# Side-chain replacements in a minibinder for a Catenibacterium protein

The target is an ATP-binding cassette domain-containing protein from Catenibacterium.

Target sequence: MIELKNITKHYDTKIIFDHFNLTIEKNELVAIVGNSGSGKSTLLNIMGLLEEIEEGEIIINHHSISNKKDALLLMRYDIGYMFQNNALIDDYTVKENLDIVLKYSKLNKKEKLNAVKQALTTVGLEGYENRKIYSLSGGEAQRIAFCKLLLKKPKIVLCDEPTGSLDETNTKMMMNLLLEYHHNGATVVIVTHDLDVAKLCERVIHI

Starting binder sequence: MDDDFDDEELEDIYEEAIEAINDYLRFAPKSPRARRIAKRALRFAEAAAEAGDLEILATIIHFIKRQGPRYQEAEERRRRR

In silico complex, binder last:
């Protein structure tokens, strides 16, 4: 559950949110839609603890977030991020990128290799372990970014235009992966301009 | 566990995060907002590095680069005209 209470956010002369309230329940699949410049990405960054607010309160998992230590623990264990331009290190291999996520797992080396293999199989990229990220198509790279969620297993997934750079086929594949992850017990929030993507969500918030 | 291997990756990714934050400050308009974004990113990068959290470092790198590419995309579009 994510609660934003009386959030005020502005960029000096432009007010983005003024005493804004939003509640996202546990295990919801929510789309956030709106015109360009409406603050969709800013709202997601606030929920993800990546951007500060001027006034108000952010509550995640029943804890008011007031300090850096609490924010870091949530970011480490509970929150996963899917961005339009994936959060992968281009000069690293697929396996090297995915090993980063497994840092805090209790898996041994063999178990980590098996987990990486299973995640890649789930997204249709079995055998890609040694490929460099820069050699992948946009759709392939986005599916590798989704493997980070499969390995990290966050309960809250925040997606900023996760299919915005994808063709129709890859968009459908990515959305099926996200829907399945949600059905397995995650709270998923998707910022999007694509109304077909928004229609797949249980709740649509217009801002 | 091979902590020495992880320590080298940690230092490399931390340095990449610092470079990304400095690039953001170089290209972003000079404003209190840009400085607060950079300052928060730096504090999280430092805390993540102290905790050995490579995933948070990678997230910060991507977040801060995302704040900047929109500015560069606008500059590139102007040059094409």
């Amino acid at each position: 559950m994510i609660e934003l209470k009386n959030i005020t956010k502005h960029y000096d002369t432009k007010i983005i949110f003024d005493h804004f309230n939003l509640t996202i329940e546990k295990n919801e699949l929510v789309a956030i839609v709106g015109n360009s410049g409406s603050g969709k990405s800013t709202l997601l960054n606030i929920m993800g603890l990546l951007e500060e607010i001027e006034e108000g309160e952010i509550i995640i998992n029943h804890h008011s977030i007031s300090n850096k230590k609490d924010a870091l623990l949530l970011m480490r264990y509970d929150i996963g991020y899917m961005f339009q331009n994936n959060a992968l290190i281009d000069d690293y291999t697929v396996k090297e990128n995915l090993d980063i996520v497994l840092k805090y797992s209790k898996l041994n080396k063999k178990e980590k290799l098996n987990a990486v293999k299973q995640a890649l199989t789930t997204v249709g990229l079995e055998g890609y372990e040694n490929r460099k990220i820069y050699s992948l198509s946009g759709g392939e790279a986005q599916r590798i970014a989704f493997c980070k969620l499969l390995l990290k297993k966050p309960k809250i997934v925040l997606c900023d235009e996760p299919t915005g750079s994808l063709d129709e086929t890859n968009t459908k594949m990515m959305m099926n992966l996200l829907l399945e992850y949600h059905h397995n017990g995650a709270t998923v929030v998707i910022v999007t301009h694509d109304l077909d993507v928004a229609k797949l969500c249980e709740r649509v918030i217009h801002i | 566990m091979d902590d020495d291997f992880d320590d080298e990756e940690l230092e490399d990714i931390y340095e990449e995060a610092i470079e990304a934050i400095n690039d953001y400050l170089r290209f972003a308009p000079k404003s209190p907002r840009a400085r607060r974004i950079a300052k928060r990113a730096l504090r999280f990068a430092e805390a993540a590095a102290e905790a050995g959290d490579l995933e948070i470092l990678a997230t910060i790198i991507h977040f801060i680069k995302r704040q900047g590419p929109r500015y560069q995309e606008a500059e590139e579009r102007r040059r094409r005209r």

All structures and outcomes here come from computation, not from laboratory measurement.

## Phe63Gln

Replacing Phe63 in the binder's third helix with glutamine makes predicted binding much weaker. The phenylalanine rests against target Asn45 and Leu50, whereas the glutamine cannot be placed reliably. A flexible polar chain is probably a poor substitute for a ring covering a leucine. The starting design remains the incumbent, the best design so far.

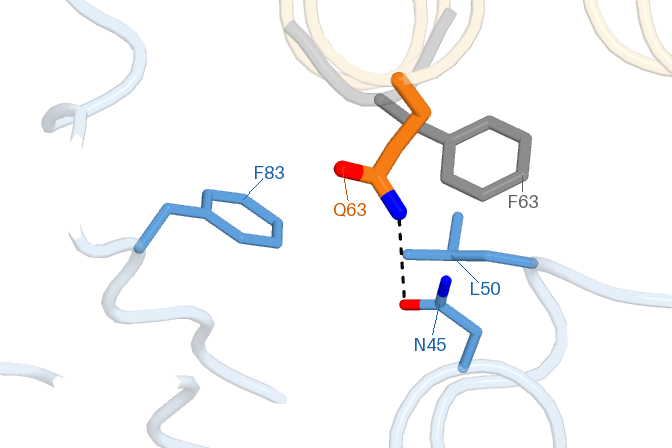
Phe63Gln, with the old side chain in gray, the new one in orange, and target Asn45, Leu50 and Phe83 in blue. These views use one predicted model apiece and draw its polar contacts as dashes; only those that persist from model to model count as bonds in the text.

## Asp53Ser

With Asp53Ser, in the loop between the binder's second and third helices, predicted binding is weaker. Aspartate forms a salt bridge with target Arg76 and lies against target Tyr104; the serine's position is uncertain. Losing the negative charge beside an arginine is the likely cost, and Asp53 stays.

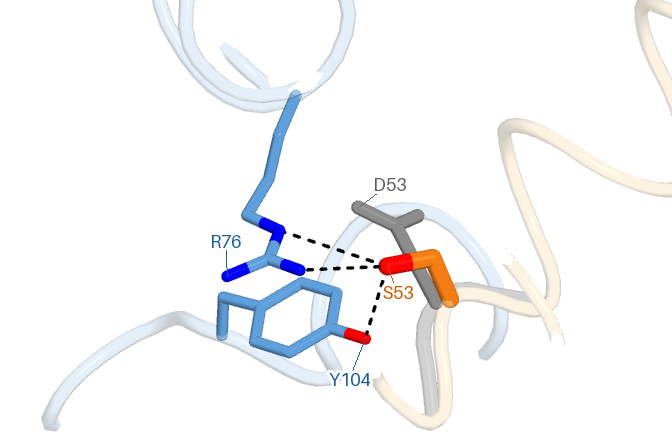
Asp53Ser beside target Arg76 and Tyr104.

## Pro32His

Pro32His, at the start of the binder's second helix, leaves predicted binding about the same. Both residues only graze target Asp12, so the larger ring seems to add little. Binder Arg36 gains a salt bridge to target Glu52 and binder Phe44 reaches target Met75, but the incumbent stands.

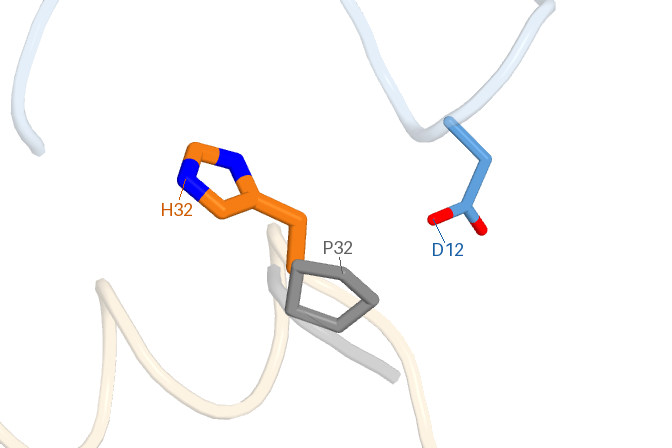
Pro32His near target Asp12.

## Ala58Val

Ala58Val in the binder's third helix gives stronger predicted binding. Alanine has no lasting contact, while valine reaches target Ile89, plausibly filling a nonpolar gap. Elsewhere, binder Phe44 gains contact with target Met75, binder Arg66 settles against target Asn85 and Asp160, and binder His62 loses its packing with target Asn86. This variant becomes the incumbent.

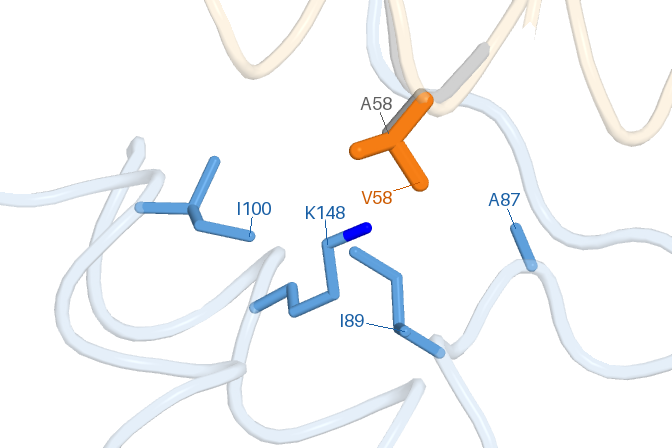
Ala58Val among target Ala87, Ile89, Ile100 and Lys148.

## Ile56Leu

Predicted binding is essentially unchanged by Ile56Leu in the binder's third helix. Isoleucine touches target Leu72, Met75 and Arg76, and its isomer keeps only Met75. Binder Ala47 now meets target Leu72, which may compensate. Ile56 is retained.

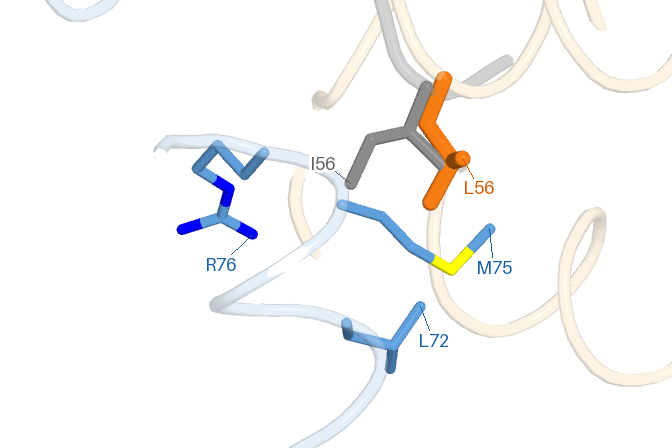
Ile56Leu with target Leu72, Met75 and Arg76.

## Ala51Asp

When Ala51, at the end of the binder's second helix, becomes aspartate, predicted binding is stronger. Alanine only brushes target Arg76 and Tyr104. Aspartate lies against Arg76, forms a salt bridge with it and makes a backbone hydrogen bond to Tyr104. A second carboxylate beside this arginine probably explains the gain.

Farther away, binder Tyr71 gains a hydrogen bond to target Gln84, and binder Arg79 approaches the like-charged target Lys40. The new incumbent carries Asp51 along with Val58.

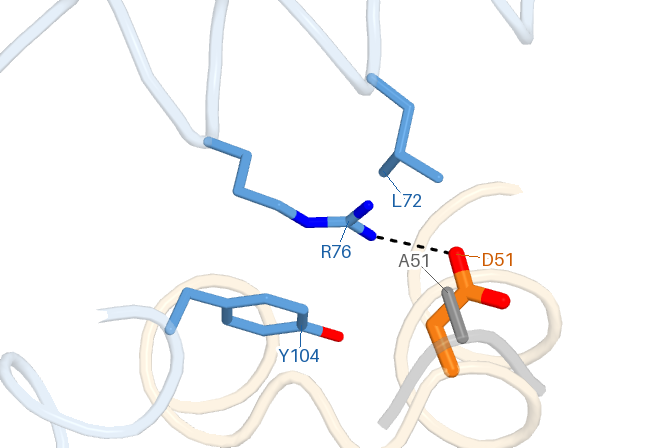
Ala51Asp beside target Leu72, Arg76 and Tyr104.

## Thr59Ile

Thr59Ile, in the binder's third helix, makes little difference to predicted binding. Both branched side chains sit against target Tyr81 and Phe83, and isoleucine also reaches target Leu50. The recently acquired contacts of binder Tyr71 and Arg79 disappear. The site appears to accept either a hydroxyl or extra hydrocarbon, and Thr59 stays.

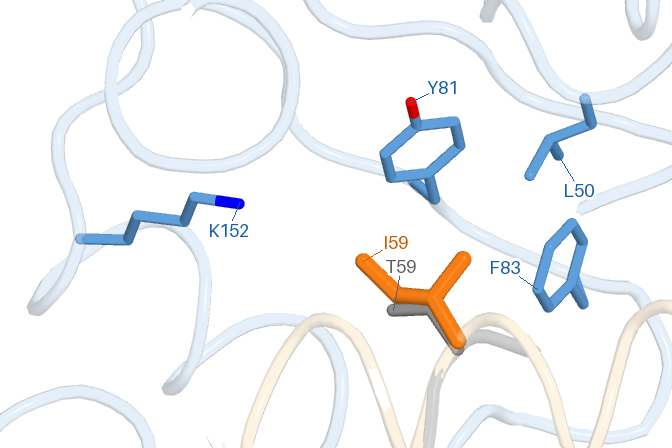
Thr59Ile among target Leu50, Tyr81, Phe83 and Lys152.

## Arg33His and His62Ala

This variant combines Arg33His in the binder's second helix with His62Ala in its third, and predicted binding is stronger. Binder Arg33 pairs with target Glu51 but also lies near the positive target Lys9. Histidine gives up both the attraction and the likely repulsion, stays against target Tyr11 and adds a backbone hydrogen bond to target Asp12.

At binder position 62, alanine loses the packing against target Asn85 but preserves the backbone hydrogen bond to it, as well as contact with target Phe83 and Ala87. Binder Arg66 and Arg77 gain hydrogen bonds to target Gln84 and Ser36, respectively. Arg66 loses its packing against target Asp160, and the contacts of binder Tyr71 and Arg79 vanish.

Relief of repulsion or crowding may contribute, but neither replacement can be credited alone. Both enter the incumbent.

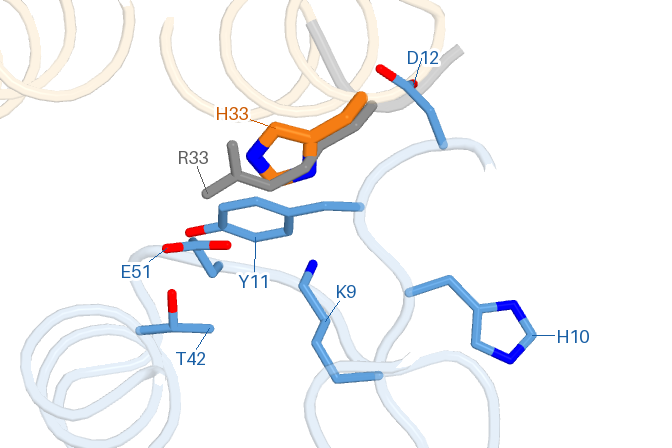
Arg33His with target Lys9, Tyr11, Asp12 and Glu51.

## Arg43Glu

Reversing a charge on the binder's second helix with Arg43Glu leaves predicted binding about level. Either side chain only skims target Lys68, and glutamate forms no salt bridge with it. Opposite charges probably need closer engagement to help. The replacement is not kept.

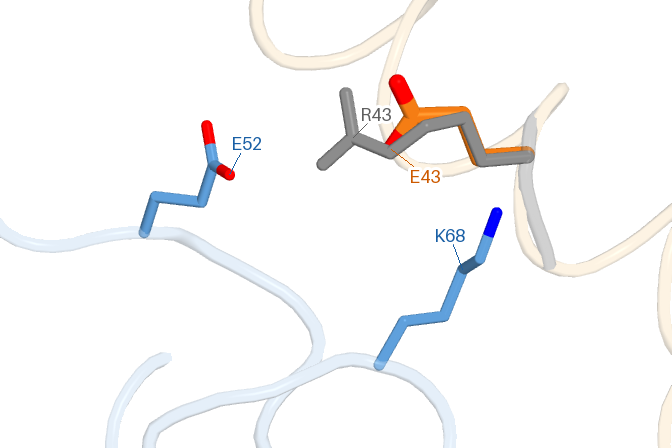
Arg43Glu near target Glu52 and Lys68.

## Glu55Asn

Predicted binding holds steady with Glu55Asn in the binder's third helix. A salt bridge to target Lys148 becomes a hydrogen bond, and packing extends from target Val101 to include Ile100. Binder Ala47, Val58 and Arg66 also gain packing, perhaps offsetting the lost charge pair. The incumbent keeps Glu55.

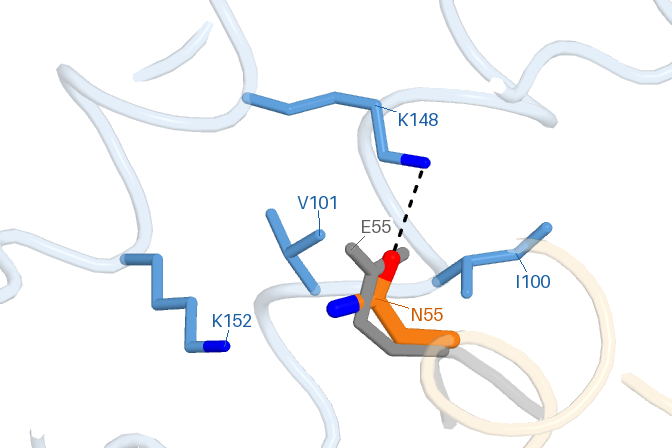
Glu55Asn among target Ile100, Val101, Lys148 and Lys152.

## Arg40Tyr and Glu55Asn

Pairing Arg40Tyr in the binder's second helix with Glu55Asn yields no clear change in predicted binding. Like arginine, tyrosine hydrogen-bonds to the backbone of target Leu49 and lies along target Glu51 and Glu52. It exchanges the Glu52 salt bridge for contact with target Leu50, apparently an even trade. Binder Asn55 behaves as it does alone, and neither replacement is adopted.

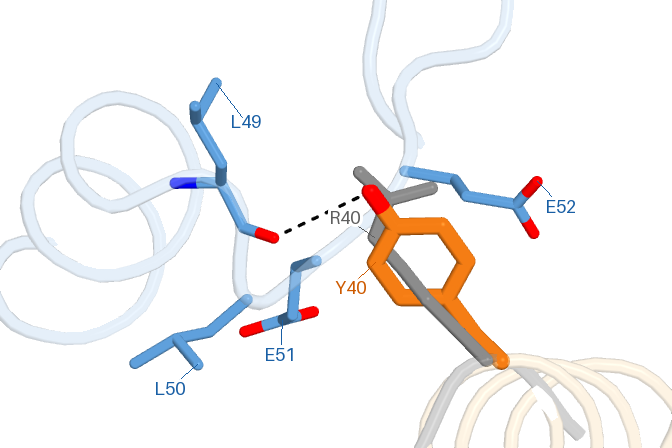
Arg40Tyr beside target Leu49, Leu50, Glu51 and Glu52.

## Phe44Leu

The Phe44Leu variant, altered in the binder's second helix, roughly matches the incumbent in predicted binding. Leucine keeps contact with target Met75, leaves target Lys68 and Ala71, and finds target Leu50. Among other shifts, binder Arg66 and Arg77 lose their hydrogen bonds. Nonpolar bulk may matter more here than aromaticity. Phe44 remains.

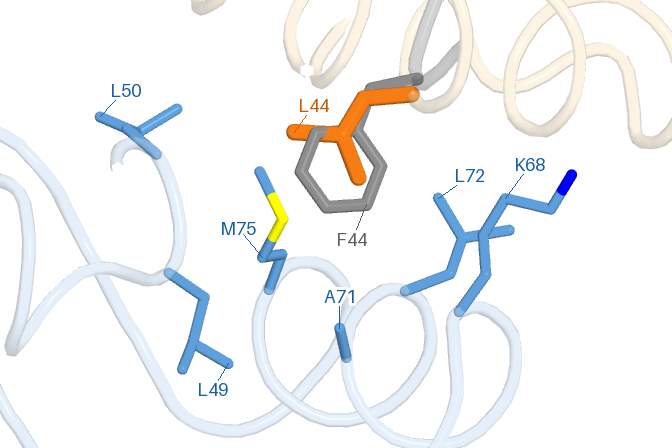
Phe44Leu among target Leu50, Lys68, Ala71 and Met75.

## Pro32Lys and Arg36Tyr

Together, Pro32Lys and Arg36Tyr in the binder's second helix have no appreciable effect on predicted binding. Lysine makes a backbone hydrogen bond to target Asp12, which proline hardly reaches. Tyrosine loses the arginine's salt bridges to target Glu52 and Glu54 and finds no stable partner. The effects may cancel or may both be small; the incumbent is unchanged.

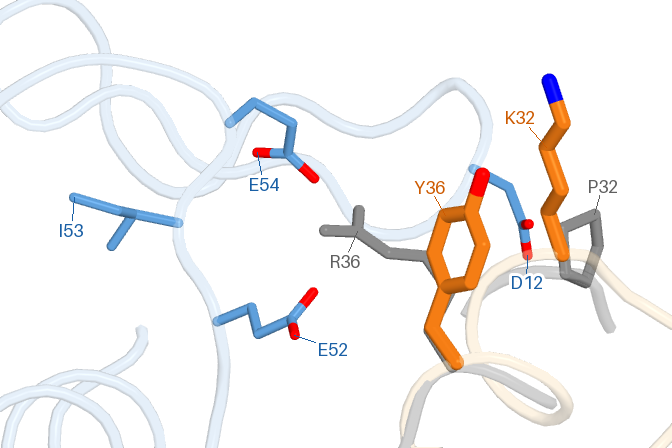
Pro32Lys and Arg36Tyr with target Asp12, Glu52 and Glu54.

## Arg66Met

After Arg66Met in the binder's third helix, predicted binding is much as before. Arginine forms a salt bridge with target Asp160 and both touches and hydrogen-bonds to target Gln84, whereas methionine simply leans on target Asn85. Binder Asp51 also loses packing against target Arg76. The contacts do not explain why these losses cost so little. Arg66 is retained.

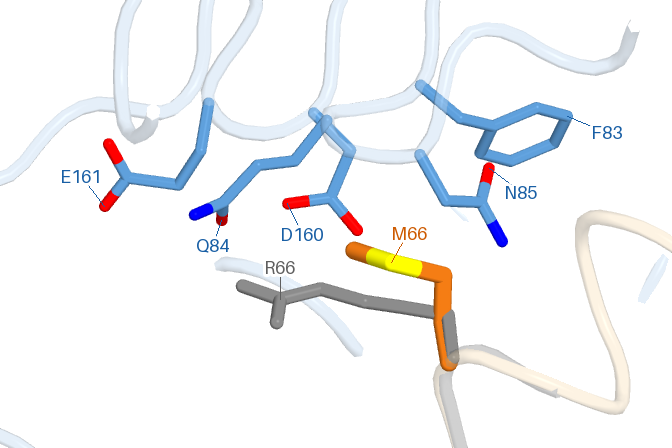
Arg66Met near target Gln84, Asn85 and Asp160.

## Glu55Ile and Ala62Arg

With Glu55Ile and Ala62Arg, both in the binder's third helix, predicted binding is far weaker. Isoleucine touches target Ile100, Val101 and Tyr104 but cannot keep the salt bridge to target Lys148. Arginine retains contact with target Phe83 and Ala87 and hydrogen-bonds to the backbone of target Asn86, yet brings positive charge close to that same lysine.

Binder Asp51 also loses its packing with target Arg76 and its hydrogen bond to target Tyr104. Exchanging attraction for repulsion around Lys148 is a plausible cause, although neither replacement is tested alone. Both are discarded.

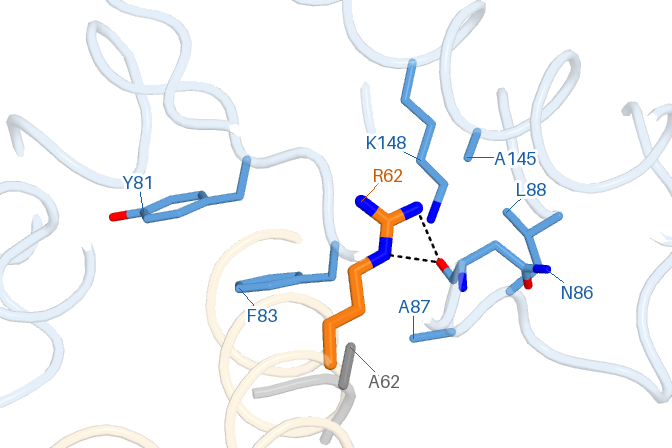
Ala62Arg among target Phe83, Asn86, Ala87 and Lys148.

## Arg66Lys and Arg77Leu

Arg66Lys and Arg77Leu, in the binder's third helix, leave predicted binding similar to the incumbent's. Lysine preserves the salt bridge to target Asp160 and contacts target Phe83 and Asn85 instead of Gln84. Leucine loses the hydrogen bond to target Ser36 and makes no persistent contact, suggesting that this bond is dispensable here. Neither is carried forward.

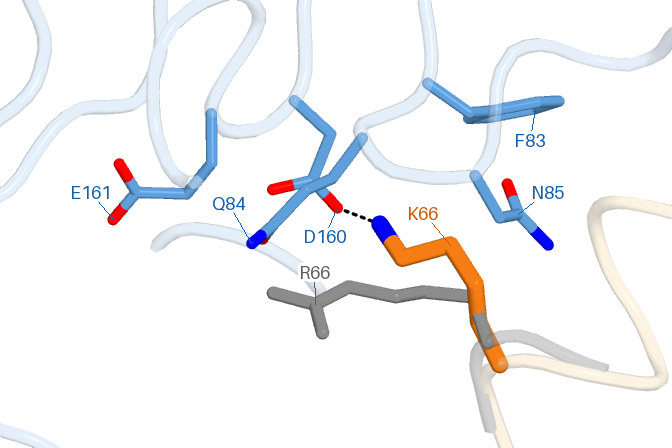
Arg66Lys beside target Phe83, Gln84, Asn85 and Asp160.

## What this target wants from a binder

The best design overall carries Arg33His, Ala51Asp, Ala58Val and His62Ala. Its predicted binding is much stronger than the starting design's, and its interface is modelled with confidence.

Final binder sequence: MDDDFDDEELEDIYEEAIEAINDYLRFAPKSPHARRIAKRALRFAEAAAEDGDLEILVTIIAFIKRQGPRYQEAEERRRRR

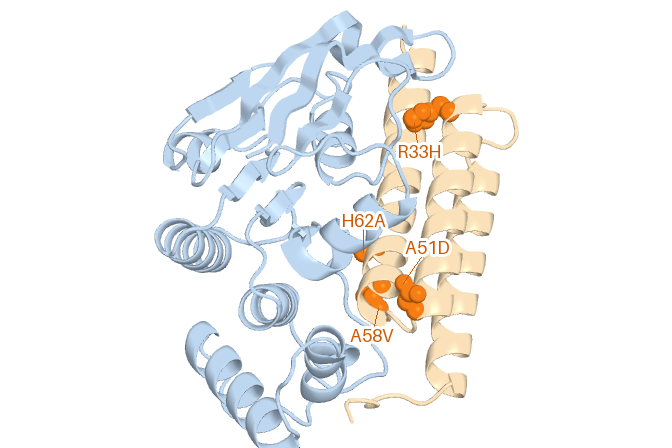
The final complex, with the target in pale blue, the binder in pale orange and the replaced side chains as orange spheres.

The predictions favor a largely nonpolar face on the binder's third helix, with Phe63 against target Asn45, Leu50 and Phe83, and Val58 against target Ala87 and Ile89. Nearby binder positions are more permissive: phenylalanine or leucine at 44, isoleucine or leucine at 56, and threonine or isoleucine at 59. Binder Phe5, Ile13 and Leu54 add further packing but are untested.

Around this face, the predictions favor aspartates at binder positions 51 and 53, both paired with target Arg76, and histidine at 33 together with a small alanine at 62. The salt bridges from binder positions 36, 40, 55 and 66 can each be traded for other contacts with little predicted change, and replacements at the marginal positions 32 and 43 bring no gain.

The changes to avoid in the binder, according to these predictions, are a polar glutamine at 63, loss of the carboxylate at 53, and removal of the acid at 55 combined with an arginine at 62, next to target Lys148.